Side-chain changes in a minibinder against molybdenum cofactor guanylyltransferase

The target is molybdenum cofactor guanylyltransferase from Chitinimonas taiwanensis.

Target sequence: MKVDALILCGGAATRMQGLDKGLQRYQGQTLVEHALQACRAWPLGQVWVSANRNLDAYRSYGQPVLSDLRAGFPGPLAGIEAGLAASQAEALLVLPCDVLPYPANLLALLQAGLEDGVAVVSARDNARSHPAVCLLRSSQRAEIARRLDAGQRGVMRWQQAVGGREVWVAERLENRNTLDSLLDPA

Starting binder sequence: SEEEEIRRYAERLARVLMEQVPTQAGRLRFVQDYARRVRRSGNPRLTRLSARFAAAAAEGEREKAAQ

Structure prediction before any mutation:
Amino acid sequence: MKVDALILCGGAATRMQGLDKGLQRYQGQTLVEHALQACRAWPLGQVWVSANRNLDAYRSYGQPVLSDLRAGFPGPLAGIEAGLAASQAEALLVLPCDVLPYPANLLALLQAGLEDGVAVVSARDNARSHPAVCLLRSSQRAEIARRLDAGQRGVMRWQQAVGGREVWVAERLENRNTLDSLLDPA
Amino acid sequence: SEEEEIRRYAERLARVLMEQVPTQAGRLRFVQDYARRVRRSGNPRLTRLSARFAAAAAEGEREKAAQ
């Protein structure tokens, strides 16, 4: 199975007081750098960065940058749509830049859940579901476009509607999208 | 049943491992590292999955060696 990856950096930065969360540092590297470093360890084709602001900063990491195909910042599902439009792979790995760590076996765990007839697999840990940490078939492009046309912007609701599966990760995946969360793990 | 789902998933994970990681040493490190992280988690479901995965991976190594 050929897999490309998409790192989601395009959301509103309201929790970061207008700052772009993907460019905030954690343990000496930006959040997008953490995600790119994780991707280097996996057998991926093309890696894309989804961003709608600070495009030159994101381009400086050496991976192509994709902006949403739709105006108005409709959320992570629009970033996924842009990734599917650009990718020629059979599946797309989606990673939010503000969730850490990236387990070394994450791609393998998700791919093992992507059985015949399963459209998308997302990660969950002991605390909660992480719908934006997912692997989806490229055949989902039309369904995502239909949902966005209808104003249905939720990633979890899309996954539920198409019978998506969850797989367990051993690590606690922690959100790093506020100043307090960037200081030390709780 | 839950045990049957864990077994099937563990077998698929072992097949993905054999396809994605080209060397036996790399595959062994992957299995051992996953087991270590699972032990740290304390999750009983993951402990059962990790044991099934290790067994399925070992079977895959024996099959590969026989080819």

All structures here are computational models, and the effects on binding are estimates that no experiment has tested.

The first trial mutates the binder's Asn43→Arg, and predicted affinity decreases sharply. In the parent, the best design so far, this loop asparagine hydrogen bonds to the target's Asn126. The variant cannot be placed on the target with confidence, so its contacts are unknown. Plausibly, a long, charged arginine cannot reproduce a bond made by a short, neutral amide.

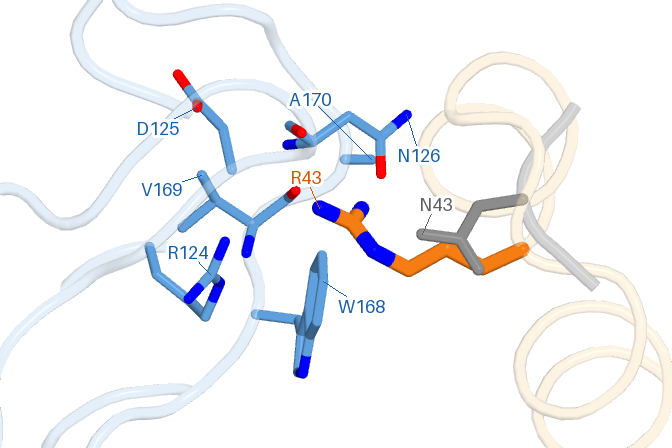
Asn43→Arg overlaid on the parent's pose near target Asn126 and Trp168, with the old side chain gray, the new one orange and target residues blue. These views use one predicted model apiece and draw its polar contacts as dashes; the text goes by what most predictions agree on, which may be fewer bonds.

Arg12→His, in the binder's first helix, is computed to be highly unfavorable. Arg12 lies against the target's Ala112 and Glu115, hydrogen bonding to the backbone of the former and forming a salt bridge with the latter. No reliable pose emerges for the variant. Histidine is shorter and mostly uncharged at neutral pH, so it probably lacks both the reach and the charge this site uses.

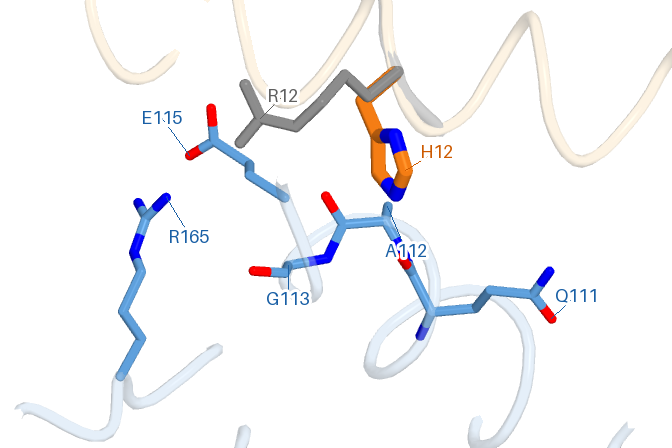
Arg12→His overlaid on the parent's pose, beside target Ala112 and Glu115.

With Ala55→Arg, in the binder's third helix, predicted binding is stronger, and this variant becomes the parent. Neither side chain makes a lasting contact with the target, so the contacts do not explain the gain.

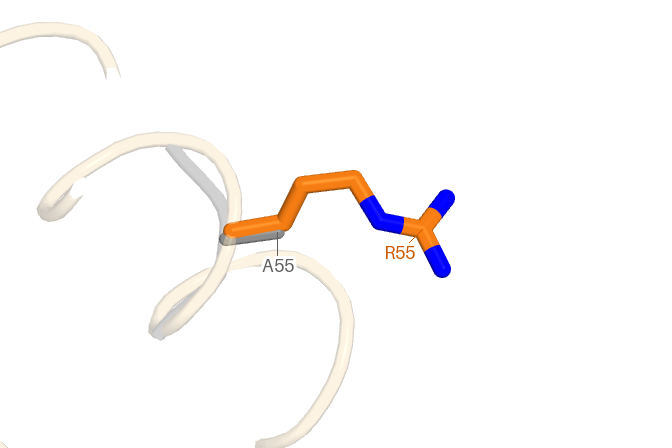
Ala55→Arg, with no target residue near enough to draw.

Next comes Tyr34→Phe in the binder's second helix, which underperforms in silico. Both rings rest against the target's Asn105 and Leu109. The mutation removes only a hydroxyl, which has no evident hydrogen bond to the target, leaving the cause of the loss unclear.

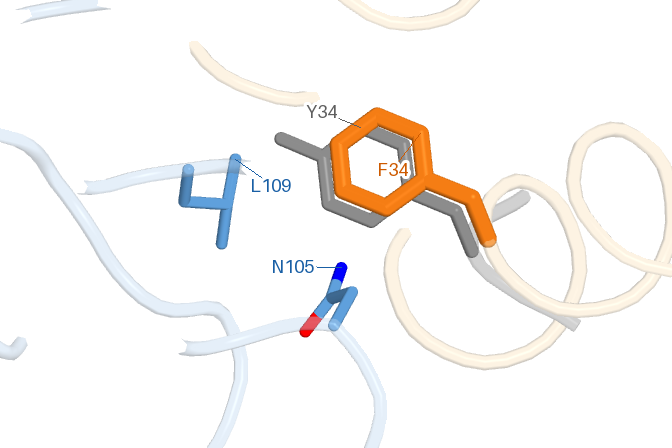
Tyr34→Phe beside target Asn105 and Leu109.

Arg52→His, in the third helix, is predicted to diminish binding. Neither residue engages the target consistently, but in the variant the binder's Tyr34 loses contact with the target's Asn105. A small shift in how the helices sit could be responsible.

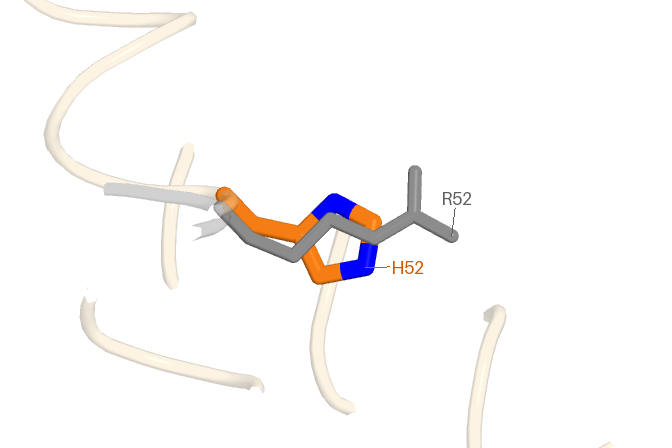
Arg52→His, with no target residue in drawing range.

The double mutation Tyr9→Asp/Val38→Leu makes predicted binding much weaker. Tyr9, in the binder's first helix, hydrogen bonds to the backbone of the target's Leu109 and fits against Leu109, Ala112, Gly113 and Val167. Val38, in the second helix, only grazes the target's Ala170. The variant has no dependable pose. Putting a short, charged aspartate on a nonpolar patch is the likelier problem, although this trial cannot separate the two mutations.

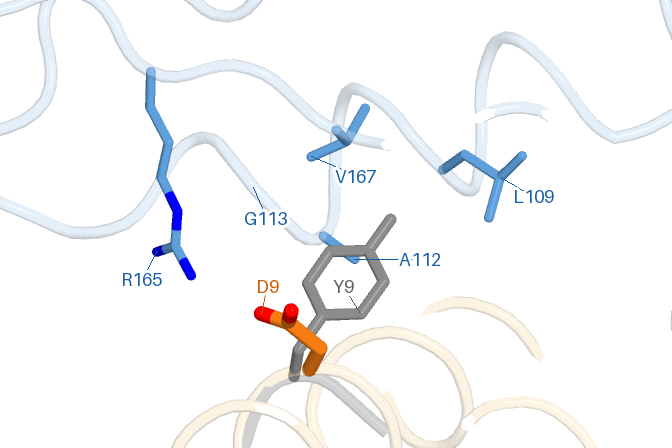
Tyr9→Asp overlaid on the parent's pose, near target Leu109, Ala112, Gly113 and Val167.

For Tyr9→Lys alone, predicted affinity falls steeply, and the binder's placement is again uncertain. Changing this position is therefore enough to cause a large loss. Lysine has length, but it presumably cannot replace a flat ring that covers nonpolar surface while holding a hydroxyl against the target's backbone.

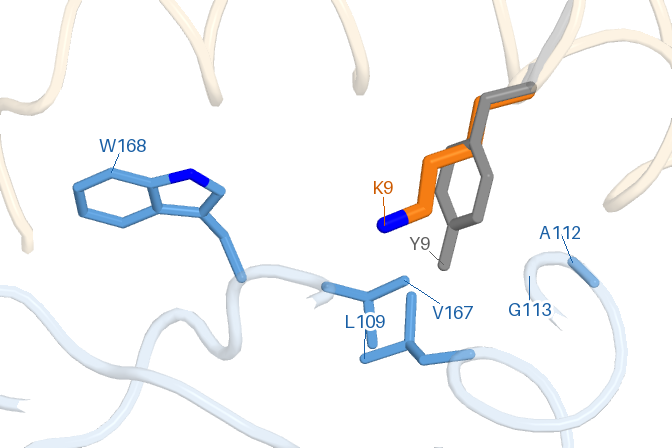
Tyr9→Lys overlaid on the parent's pose, near target Leu109, Ala112 and Val167.

Gln20→Leu/Arg39→Leu outperforms the parent in silico, and both mutations are carried forward. Gln20, in the binder's first helix, touches the target's Pro43 and hydrogen bonds to its Gln111. Leucine gives up that bond but nestles against target Pro43, Leu107 and Ala108, a nonpolar group well matched to its chemistry. The binder's Glu19 gains hydrogen bonds to the target's Gln111 and Met1 backbone, while Tyr34 loses contact with target Asn105. Position 39, in the second helix, makes no stable target contact in either form. The contacts point to Leu20, but the gain belongs to the pair.

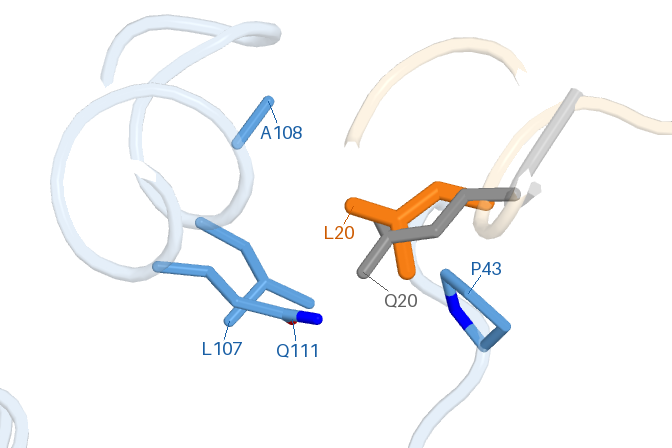
Gln20→Leu among target Pro43, Leu107, Ala108 and Gln111.

Arg37→Ser, in the second helix, is predicted to boost binding and gives the new parent. Arginine lies against the target's Glu171 and forms a salt bridge with it, whereas serine makes a hydrogen bond to the same residue. The backbone of the binder's Ser41 also gains a hydrogen bond to target Asn126. The smaller side chain may let this end of the helix settle more favorably. Exposed salt bridges often contribute little, since water competes for both charges.

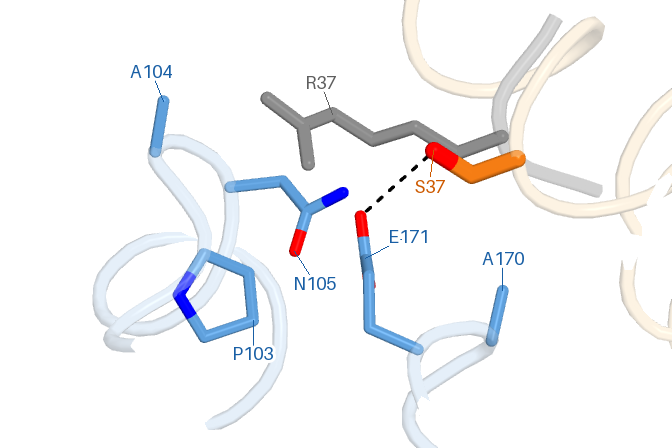
Arg37→Ser near target Asn105, Ala170 and Glu171.

Val16→Ala, in the first helix, leaves predicted affinity about the same, so the parent is retained. Valine sits against the target's Ala108, Gln111 and Ala112, which alanine only brushes. The binder's Leu20 picks up contact with Gln111, perhaps compensating for the lost bulk.

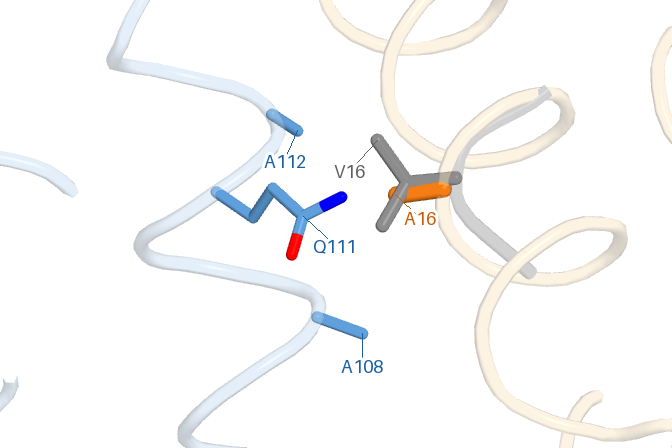
Val16→Ala facing target Ala108, Gln111 and Ala112.

Tyr9→Ile/Val38→His underperforms by a wide margin in silico. The parent's Tyr9 still hydrogen bonds to the target's Leu109 backbone and covers Leu109, Ala112 and Val167, while Val38 just skims target Ala170. The variant yields no trustworthy pose. Isoleucine is nonpolar but has neither ring nor hydroxyl, which suggests that hydrophobicity alone is insufficient at position 9. The histidine may share the blame, however.

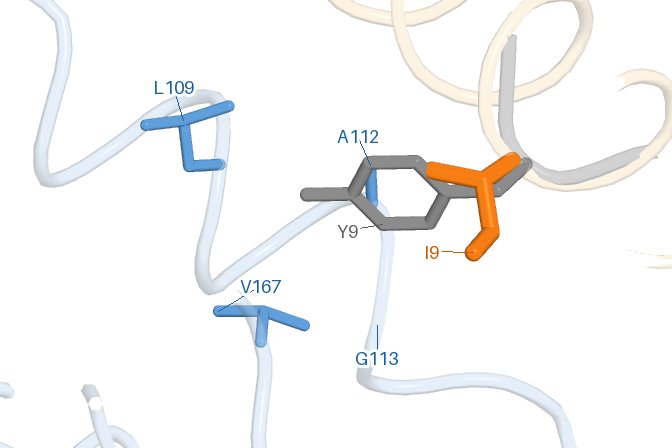
Tyr9→Ile overlaid on the parent's pose, near target Leu109, Ala112 and Val167.

Glu19→Asp, in the first helix, is computed to be roughly neutral and is not adopted. One methylene shorter, aspartate loses the hydrogen bonds to the target's Gln111 and Met1 backbone and keeps no regular contact. Those bonds apparently add little.

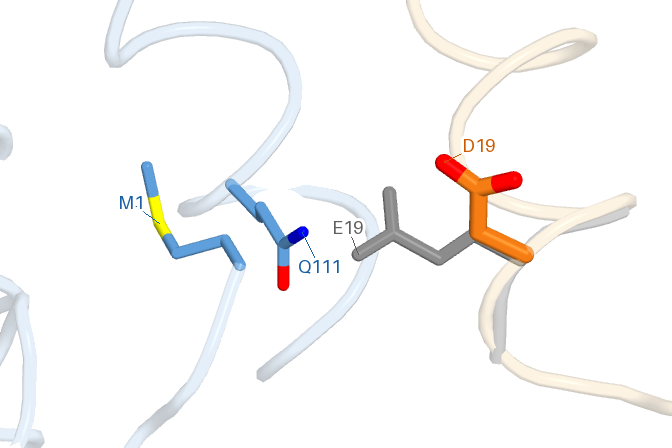
Glu19→Asp near target Met1 and Gln111.

With Leu20→Asn, predicted affinity decreases. Asparagine hydrogen bonds to the target's Gln111 but abandons the packing against its Pro43, Leu107 and Ala108. The binder also loses the hydrogen bonds from Glu19 and the one from the Ser41 backbone to target Asn126. Since the Glu19 bonds look dispensable, the result supports the idea that nonpolar packing at position 20 is worth more than a polar link to Gln111.

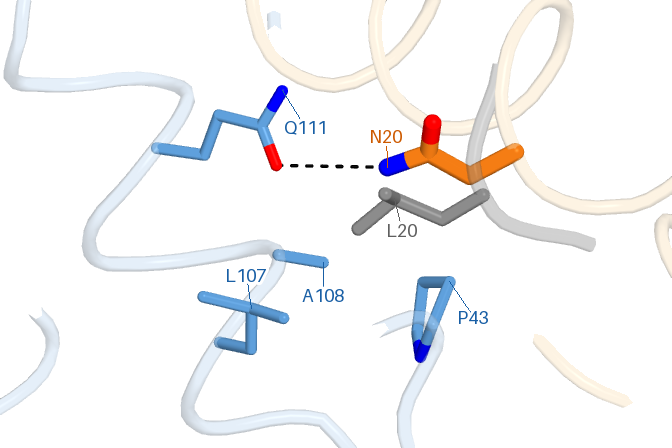
Leu20→Asn among target Pro43, Leu107, Ala108 and Gln111.

Leu39→Glu/Arg52→His produces no appreciable change in predicted binding, and the parent stands. Neither binder position has a persistent target contact before or after. Arg52→His was computed to be unfavorable in an earlier parent, so either its cost depends on the background or Glu39 offsets it; the contacts cannot say which.

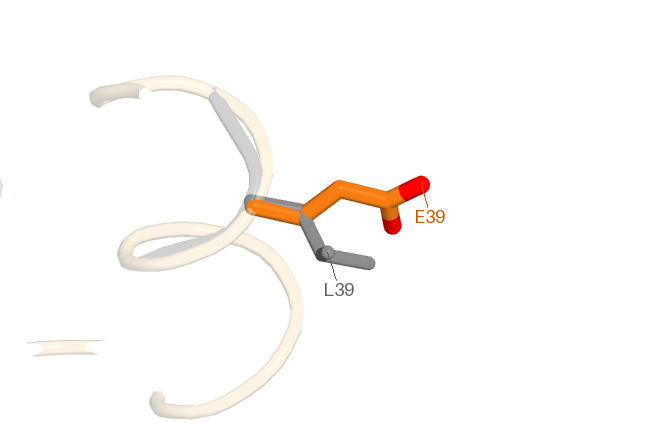
Leu39→Glu, with no target residue close enough to show.

Glu19→Thr performs about as well as the parent in silico and is set aside. Threonine makes only glancing contact with the target's Gln111, and the hydrogen bonds to that residue and the Met1 backbone disappear. Together with the aspartate variant, this suggests that position 19 needs neither those bonds nor a negative charge.

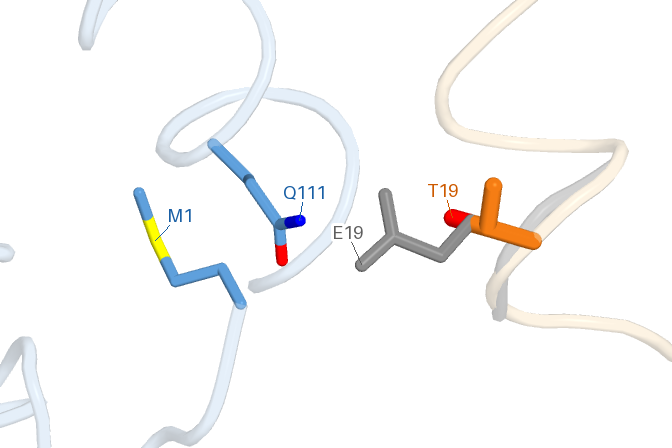
Glu19→Thr near target Met1 and Gln111.

Leu13→Ala, in the first helix, is predicted to diminish binding greatly. Leucine fills the space against the target's Ala108, Leu109 and Ala112, while alanine scarcely reaches Ala112. The effects spread: the binder's Tyr34 trades target Leu109 for Asn105, Glu19 loses its hydrogen bonds, and Arg45 comes to rest on target Trp168. Removing leucine's bulk probably leaves a gap that the neighboring residues cannot make up for by shifting.

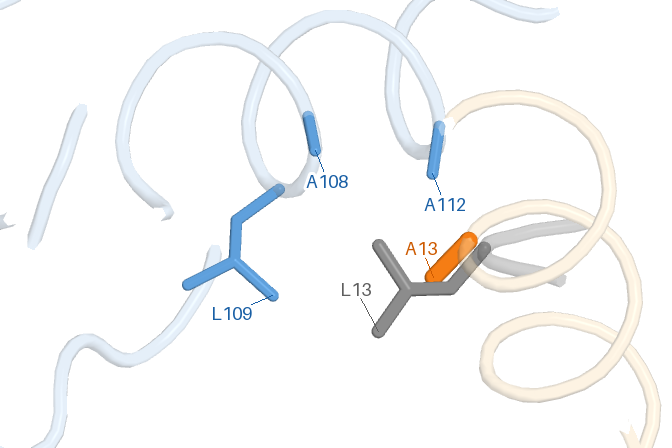
Leu13→Ala facing target Ala108, Leu109 and Ala112.

Tyr34→Phe, tried in the current parent, leaves predicted binding essentially unchanged and is not kept. Either ring contacts the target's Leu109. The same mutation underperformed when the ring also touched target Asn105, so the hydroxyl's value may depend on its surroundings, though no specific bond shows why.

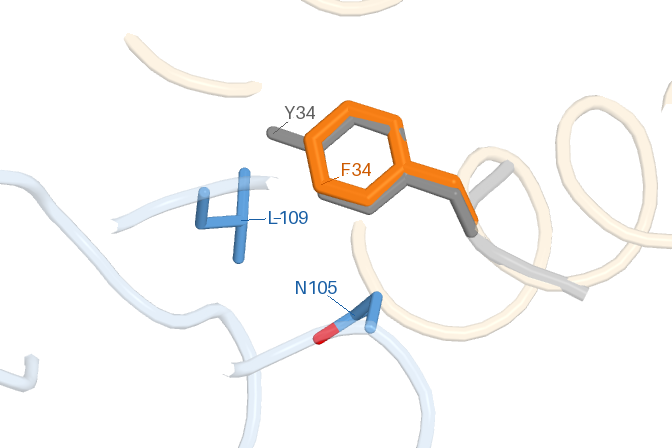
Tyr34→Phe in the current parent, with target Asn105 and Leu109.

The best design overall carries Gln20→Leu/Arg37→Ser/Arg39→Leu/Ala55→Arg. Its predicted binding is much stronger than that of the starting design, and its interface is modeled with confidence.

Final binder sequence: SEEEEIRRYAERLARVLMELVPTQAGRLRFVQDYARSVLRSGNPRLTRLSARFARAAAEGEREKAAQ

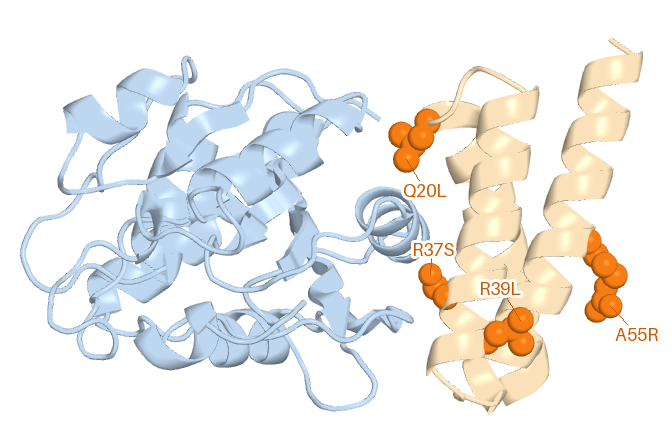
The final complex, with the target pale blue, the binder pale orange and side chains that differ from the start as orange spheres.

The predictions favor a binder that covers the target's helical face around Ala108, Leu109 and Ala112 with substantial nonpolar side chains. Binder position 9 favors tyrosine, with its ring and its hydrogen bond to the target's backbone, and position 13 needs bulk like that of leucine. Leucine also suits position 20, facing target Pro43 and Leu107. Tyrosine is the safer ring at 34, although phenylalanine is tolerated in the final background. The binder's Phe30 and Leu46 add packing, against target Asn105 and Ala108 and against Trp168 and Ala170 respectively, but neither is varied here.

Among polar contacts, the models favor arginine at binder position 12 to pair with target Glu115, asparagine at 43 for target Asn126, and serine over arginine at 37, next to target Glu171. Positions 16 and 19 accept the smaller residues tried, and Arg55 helps for reasons the contacts do not reveal. The changes computed to be worth avoiding are replacing Tyr9, especially with a charged residue, shrinking Leu13, putting a polar amide at 20, and placing histidine at 12 or arginine at 43.